Minibinder design against an RNA polymerase alpha subunit C-terminal domain-containing protein

The target is an RNA polymerase alpha subunit C-terminal domain-containing protein from Gammaproteobacteria.

Target sequence: MNPDLSKKAVNKIESLCQLGCTQVNELLEKAEKGHDIEELSGFSKTEISMIIDELIEIMSVYEDEK

Starting binder: SRLRRYRRAAAAGKPSPARIHLRIRINFTLASQEFPQLAEPFRKILKDAGINLDGEPNASEETLEKTLEEIKKLIKEAIKNQ

Folding the sequences together gives this model.
């Protein structure tokens, strides 16, 4: 059974997205570079990975891909 | 970026209904900020599908999937028309 997002993680994702696309993309760039992400302190490494994956999926709608 | 595209391809499993519902809620939030003209069409799509954003998923997986794809299509069209 694949783990799903906790309610805490869902709430964090929603709050980050309410800041807008610019802030989410900046967070994703920190993740891509392997930098610490203070906005995600308090989550395990596994939860952080799931949050980042979800944000990547969400933001993919705004990417210019063919 | 290269890493984000790589991870997305590797994780191409089918999302749960709860995950699809979350994505619908979030796309509504982000798209309404970026493209205010989409707020009313999105609300109509959700109403017609019987989807409640503020609670547990209340529609079939098929309905949630179709709705998410319809919303994404409107967002992509709005981006093209900027």
């Amino acid at each position: 059974m694949n783990p799903d997002l906790s309610k805490k993680a869902v709430n964090k994702i929603e709050s980050l997205c309410q800041l807008g696309c610019t802030q989410v993309n900046e967070l994703l760039e920190k993740a891509e570079k392997g930098h610490d992400i203070e906005e995600l302190s308090g989550f395990s490494k596994t939860e952080i990975s799931m949050i980042i994956d979800e944000l990547i999926e969400i933001m993919s709608v705004y990417e210019d891909e063919k | 970026s290269r890493l984000r595209r790589y991870r997305r391809a590797a994780a191409a499993g089918k999302p749960s209904p709860a995950r699809i519902h979350l994505r619908i809620r979030i796309n509504f939030t982000l798209a309404s900020q970026e493209f205010p003209q989409l707020a009313e069409p999105f609300r109509k799509i959700l109403k017609d599908a019987g989807i409640n954003l503020d609670g547990e998923p209340n529609a079939s997986e098929e309905t949630l999937e179709k709705t998410l794809e319809e919303i994404k299509k409107l967002i992509k069209e709005a981006i093209k028309n900027q």

Every structure and every effect on binding described here is a computational prediction, not a measurement.

1. The variant with Leu22 to Lys and Phe35 to Tyr behaves in prediction as a severely compromised binder. In helix 2, Leu22 rests on the target's Val10 and Glu14, whereas lysine keeps only Val10. The loop residue Tyr35 gains contact with target Tyr62. Losing a nonpolar side chain at 22 may be the cost, though neither mutation is tested alone.

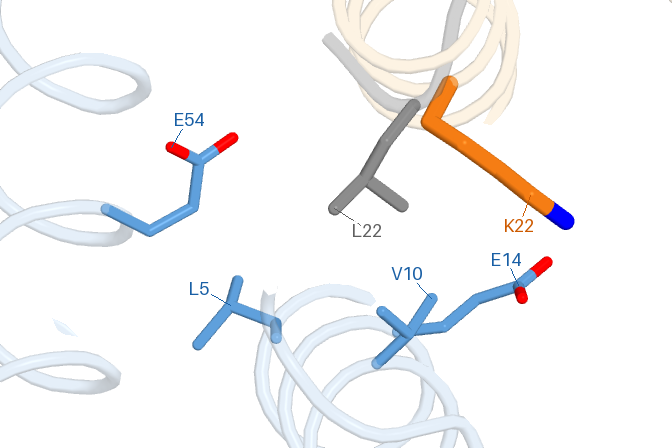
Leu22 to Lys near target Val10 and Glu14, with the old side chain gray, the new one orange and target residues blue. Dashes in these pictures mark polar contacts in a single prediction; the description keeps to bonds found in a majority of the models.

2. Under Arg5 to His and Arg23 to Leu, predicted affinity falls sharply. Position 5 has no stable contact either way. Arg23 forms salt bridges with the target's Glu54 and Glu57; leucine meets target Ile58 instead, and the binder shifts. This acidic patch probably needs a positive partner.

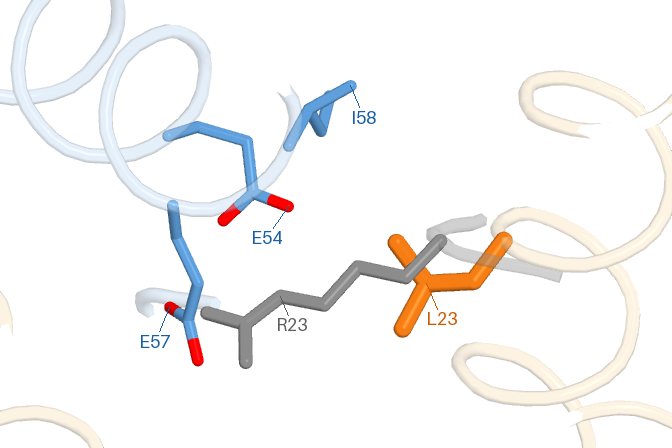
Arg23 to Leu, with target Glu54, Glu57 and Ile58.

3. For Ser1 to Tyr and Arg7 to Tyr, the affinity prediction is a decline from the best design so far. Ser1 touches the target's Glu32, while Arg7 hydrogen-bonds to its Ser49 and pairs with its Asp53. Neither tyrosine finds a lasting partner, so either loss could matter.

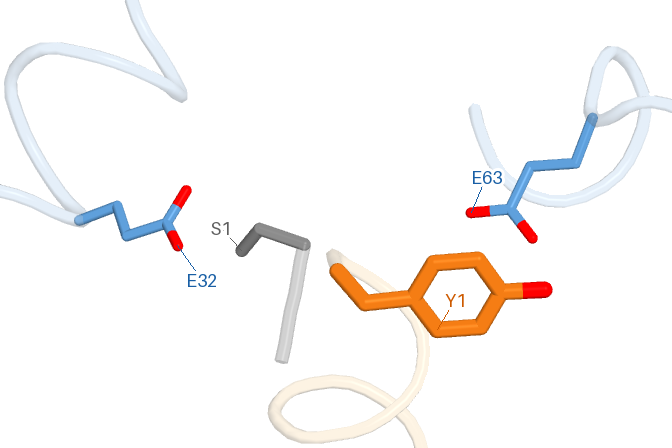
Ser1 to Tyr, with target Glu32 and Glu63.

4. Bearing Arg4 to Trp, the binder is predicted to bind with about unchanged strength. In helix 1, arginine lies against the target's Leu28 and Ile56; tryptophan covers its Ala31, Glu32, Ile52 and Ile56. Losses elsewhere may offset the broader packing, and the mutation is not kept.

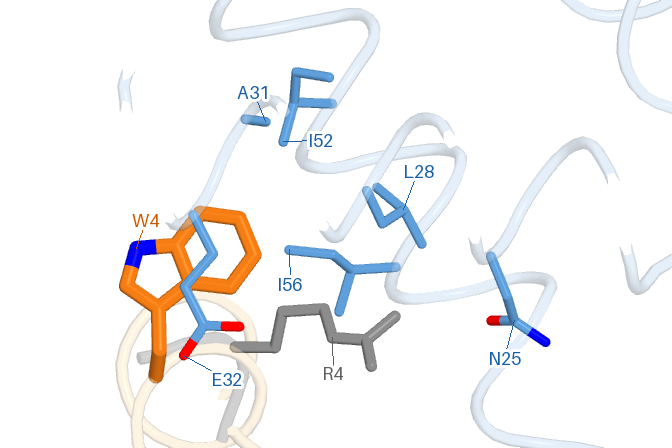
Arg4 to Trp, with target Leu28, Ala31, Glu32, Ile52 and Ile56.

5. Ser1 to Lys with Leu30 to Phe is expected to make the binder inferior to the best design so far. Phenylalanine retains leucine's contacts with the target's Cys17, Gly20 and Tyr62 and adds its Cys21, Val24, Ile58 and Met59. Lys1 loses target Glu32. Either that loss outweighs the added packing or the ring suits this site poorly.

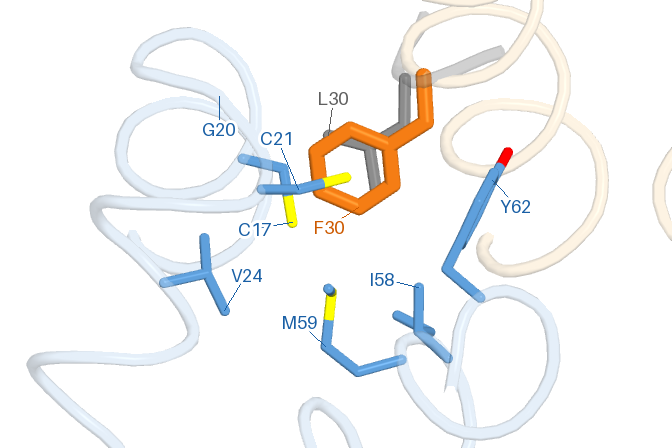
Leu30 to Phe, with target Cys17, Gly20, Cys21, Met59 and Tyr62.

6. Following Arg19 to Ser and Lys72 to Gln, modelled binding is much weaker. Arg19 forms salt bridges with the target's Asp4 and Glu54, while serine offers only a hydrogen bond to Glu54. In helix 4, Gln72 still touches target Val61 but lacks lysine's salt bridge to target Glu57. Removing both positive charges from an acidic surface is the likely cause.

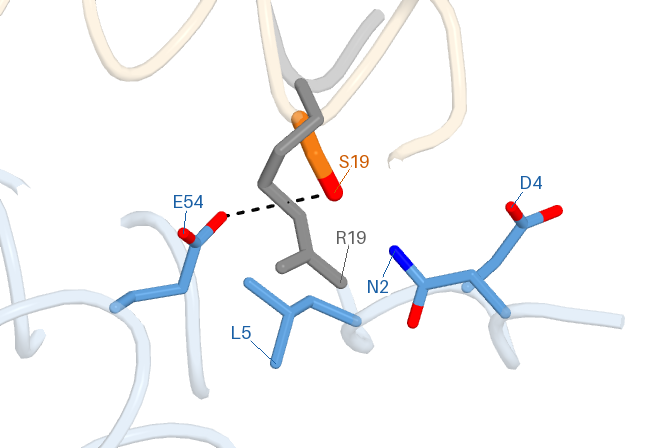
Arg19 to Ser, with target Asp4, Leu5 and Glu54.

7. The Arg19 to His variant is modelled as a much poorer binder. Histidine stays against the target's Leu5 but forms no salt bridge with its Asp4 or Glu54. This lone mutation isolates position 19 and suggests that a shorter, mostly neutral side chain cannot replace arginine's reach and charge.

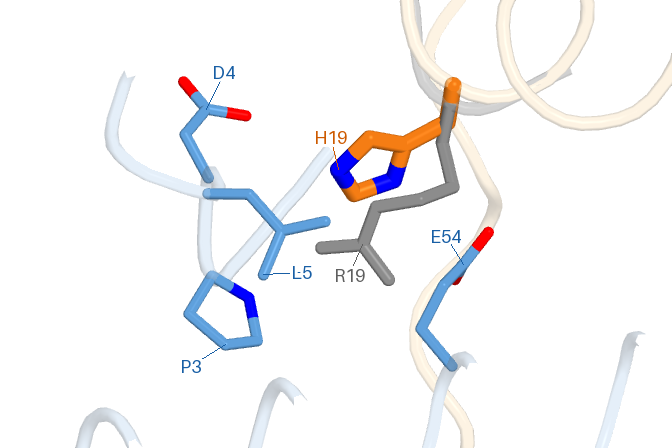
Arg19 to His, with target Asp4, Leu5 and Glu54.

8. Under Thr29 to Ile, computed affinity rises. Both side chains lie against the target's Gln18, but the larger, nonpolar isoleucine may cover that surface better. Nearby, binder Ile26 gains contact with target Ile13. Binder Arg7 loses its salt bridge to target Asp53, so that pair appears dispensable. This variant becomes the best design so far.

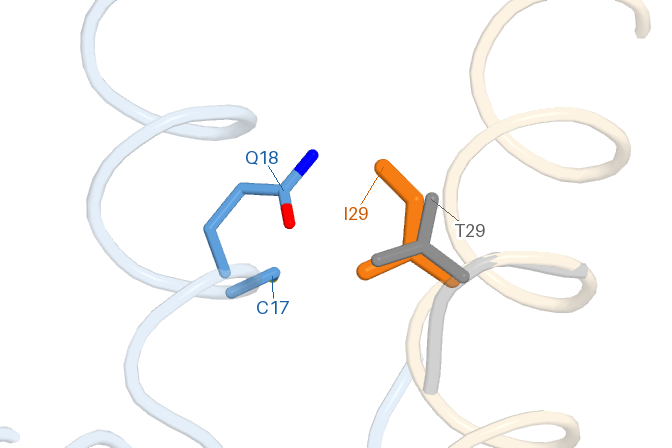
Thr29 to Ile, with target Cys17 and Gln18.

9. For Leu3 to Lys and Arg19 to Asn, the prediction is a drop in affinity. Position 3, previously without a steady partner, only grazes the target's Glu63. Asn19 hardly reaches target Leu5 and Glu54 and forms neither of arginine's salt bridges, which fits the earlier replacements there.

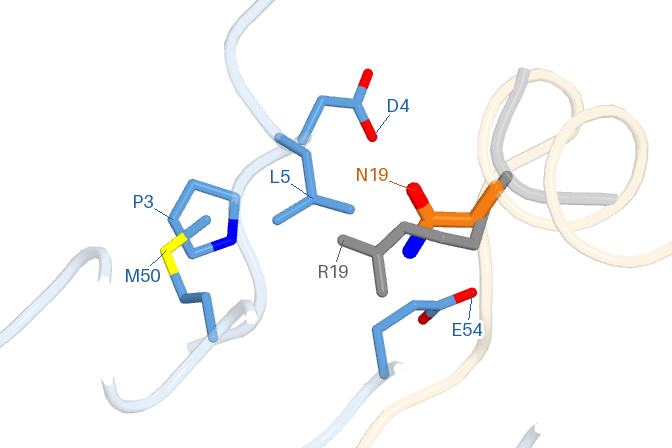
Arg19 to Asn, with target Asp4, Leu5 and Glu54.

10. Bearing Ile26 to Ala and Glu65 to Ala, the binder is predicted to bind more strongly. Ile26 touches the target's Ile13, Glu14, Cys17 and Ile58; alanine keeps only Ile58. Binder Leu22 now reaches target Glu54, and binder Gln33 hydrogen-bonds to the backbone of target Cys17, so a smaller residue may let helix 2 settle better. Position 65 has no stable contact, but removing its negative charge could also help against an acidic target. Both mutations are carried forward.

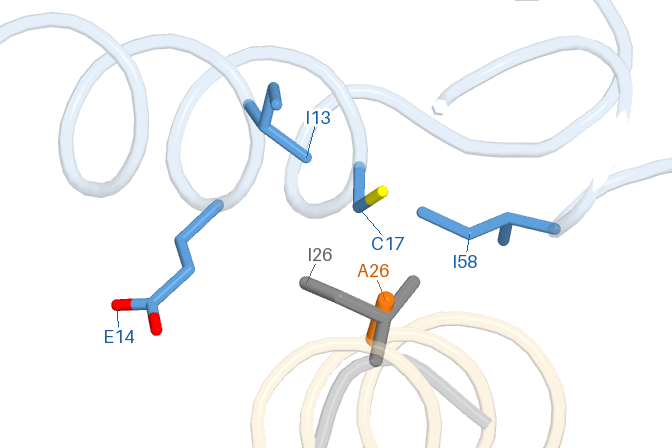
Ile26 to Ala, with target Ile13, Glu14, Cys17 and Ile58.

11. Ser16 to Arg with Phe35 to Trp is expected to leave the binder on par with the best design so far. Arg16 gives up serine's hydrogen bond to the target's Asp4, while Trp35 leans on target Tyr62, which phenylalanine only brushes. The effects may cancel or both be small, and neither mutation is kept.

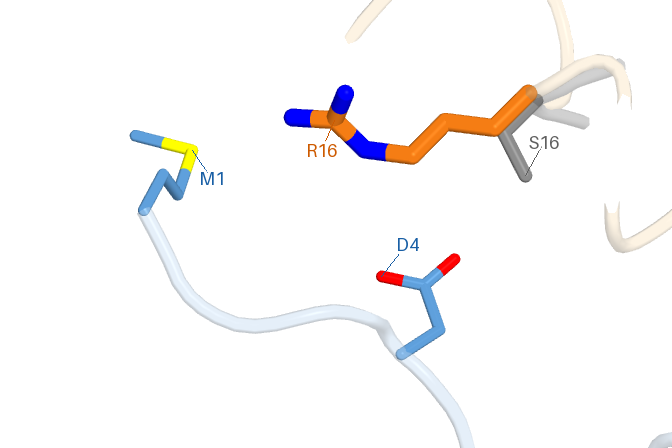
Ser16 to Arg, with target Met1 and Asp4.

12. Following Arg25 to His and Ala26 to Val, predicted binding is about as strong as before. His25 replaces a salt bridge to the target's Glu14 with a hydrogen bond. Val26 adds packing against target Glu14 and Cys17, but the contacts that binder Leu22 and Gln33 gain in variant 10 disappear. The trade looks even and is not adopted.

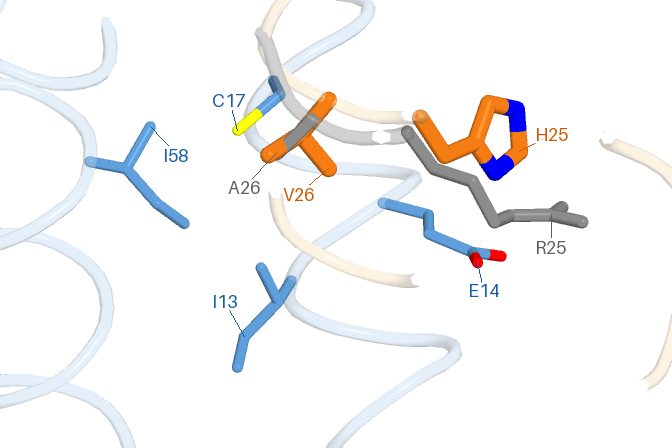
Ala26 to Val and Arg25 to His, with target Glu14, Cys17 and Ile58.

13. The variant with Arg5 to Met and Ile29 to Tyr is computed to be roughly equivalent to the best design so far. Met5 loses the contact arginine now makes with the target's Ile56. Tyr29 keeps target Gln18, leaves target Cys17 and hydrogen-bonds to target Glu14. Position 29 seems to accommodate a ring, but neither mutation is retained.

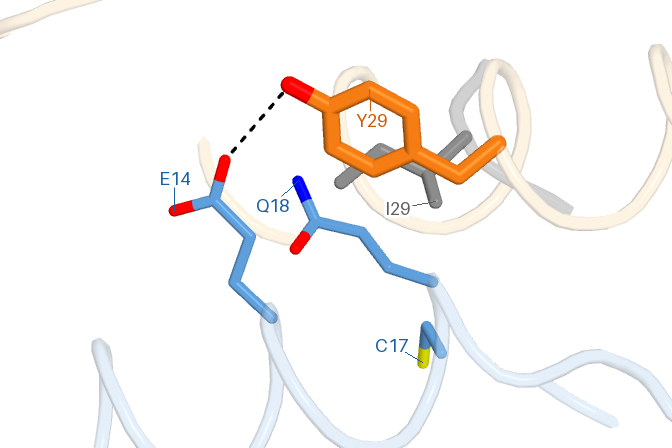
Ile29 to Tyr, with target Glu14, Cys17 and Gln18.

14. Under Pro17 to Ala and Ala31 to Gly, predicted affinity drops steeply. Beforehand, Pro17 has no stable contact and Ala31 makes a backbone hydrogen bond to the target's Tyr62. The variant cannot be placed reliably, so its contacts offer no explanation. Losing proline at the start of helix 2, or adding flexible glycine within it, may destabilize that helix.

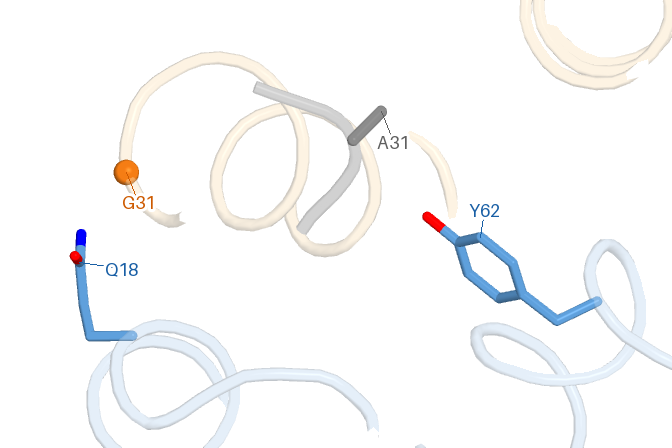
Ala31 to Gly, overlaid on the earlier design's pose, with target Gln18 and Tyr62.

15. For Ala18 to Ser and His21 to Gln, the affinity prediction is an improvement over the best design so far. Ala18 only skims the target's Asp4, and Ser18, His21 and Gln21 have no lasting target contact. Contacts at these positions do not explain the gain. Both mutations are carried forward.

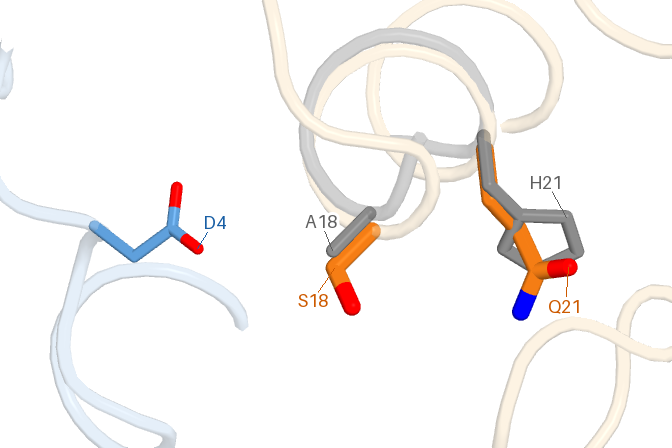
Ala18 to Ser and His21 to Gln, with target Asp4.

16. Bearing Ala26 to Asn and Ile79 to Leu, the binder is predicted to bind far less strongly. Position 79 stays against the target's Tyr62. Asn26 keeps target Ile58 and adds target Glu14 and Cys17, while binder Arg19 loses its bonds to target Pro3 and Asp4. A polar amide in this partly nonpolar site may disturb helix 2, though Leu79 could contribute.

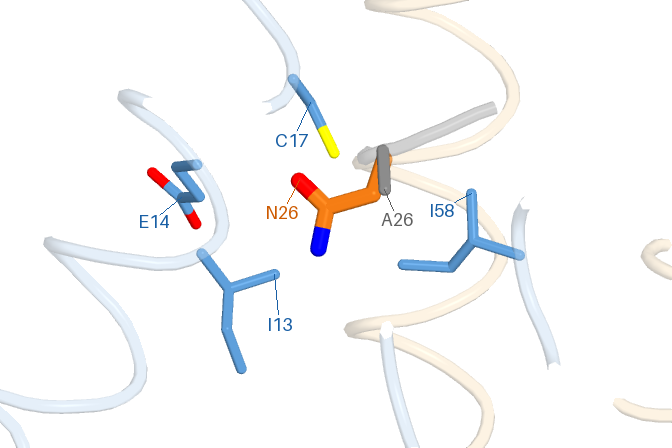
Ala26 to Asn, with target Ile13, Glu14, Cys17 and Ile58.

17. Ser1 to Lys with Leu30 to Met is expected to give a weaker binder than the best design so far. Lys1 loses serine's hydrogen bond to the target's Glu32. Met30 keeps target Cys17 and Cys21 but exchanges target Gly20 for Met59. Variant 5 also carries Lys1, so the effect of position 30 remains unresolved.

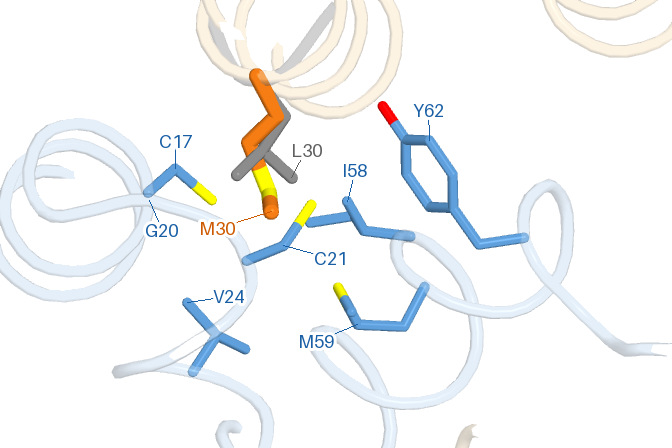
Leu30 to Met, with target Cys17, Gly20, Cys21 and Met59.

18. Following Asn27 to Met and Ile79 to Ala, modelled binding is weaker. Met27 packs against the target's Ile58 and Val61, which asparagine scarcely reaches, and makes a backbone hydrogen bond to its Tyr62. Ala79 loses isoleucine's contact with that tyrosine, which plausibly outweighs the gains.

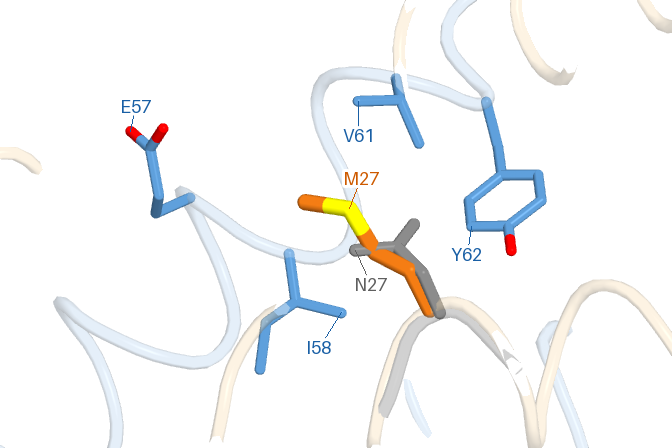
Asn27 to Met, with target Ile58, Val61 and Tyr62.

The best design overall is variant 15, which is predicted to bind far better than the start. It carries Ala18 to Ser, His21 to Gln, Ile26 to Ala, Thr29 to Ile and Glu65 to Ala.

Final binder: SRLRRYRRAAAAGKPSPSRIQLRIRANFILASQEFPQLAEPFRKILKDAGINLDGEPNASEETLAKTLEEIKKLIKEAIKNQ

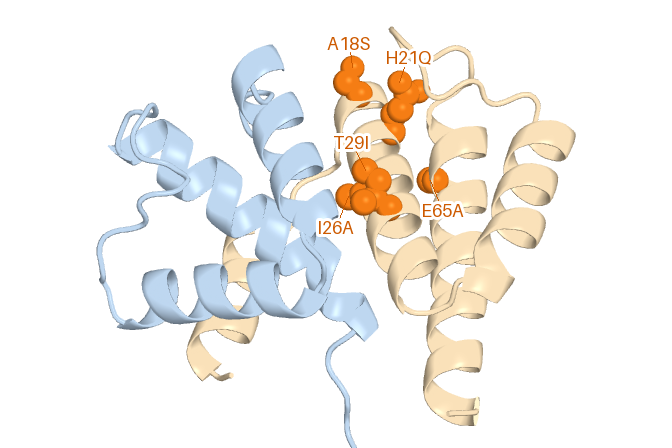
The final complex, with the target pale blue, the binder pale orange and side chains that differ from the start as orange spheres.

The predictions favor long, positive side chains facing the target's Asp4, Glu54 and Glu57. Binder Arg19 has the clearest support, while the case for Arg23 and Lys72 rests on paired mutations. They also favor nonpolar packing along the binder's helix 2: Leu22 against target Val10, Ile29 against target Cys17 and Gln18, and Leu30 against target Cys17, Gly20 and Cys21. Between these, binder position 26 appears to suit a small nonpolar residue, alanine or valine. In helix 4, binder Ile75 and Ile79 cover the patch formed by target Val61 and Tyr62, although position 75 is untested.

The predictions argue against removing those positive charges and, less certainly because the mutations come in pairs, against lysine at binder position 22, asparagine at 26, alanine at 79, replacing Ser1, or combining Ala17 with Gly31. They favor keeping binder Ser18, Gln21 and Ala65, although none holds the target directly. Additional contacts alone are a poor guide to better predicted binding on this surface.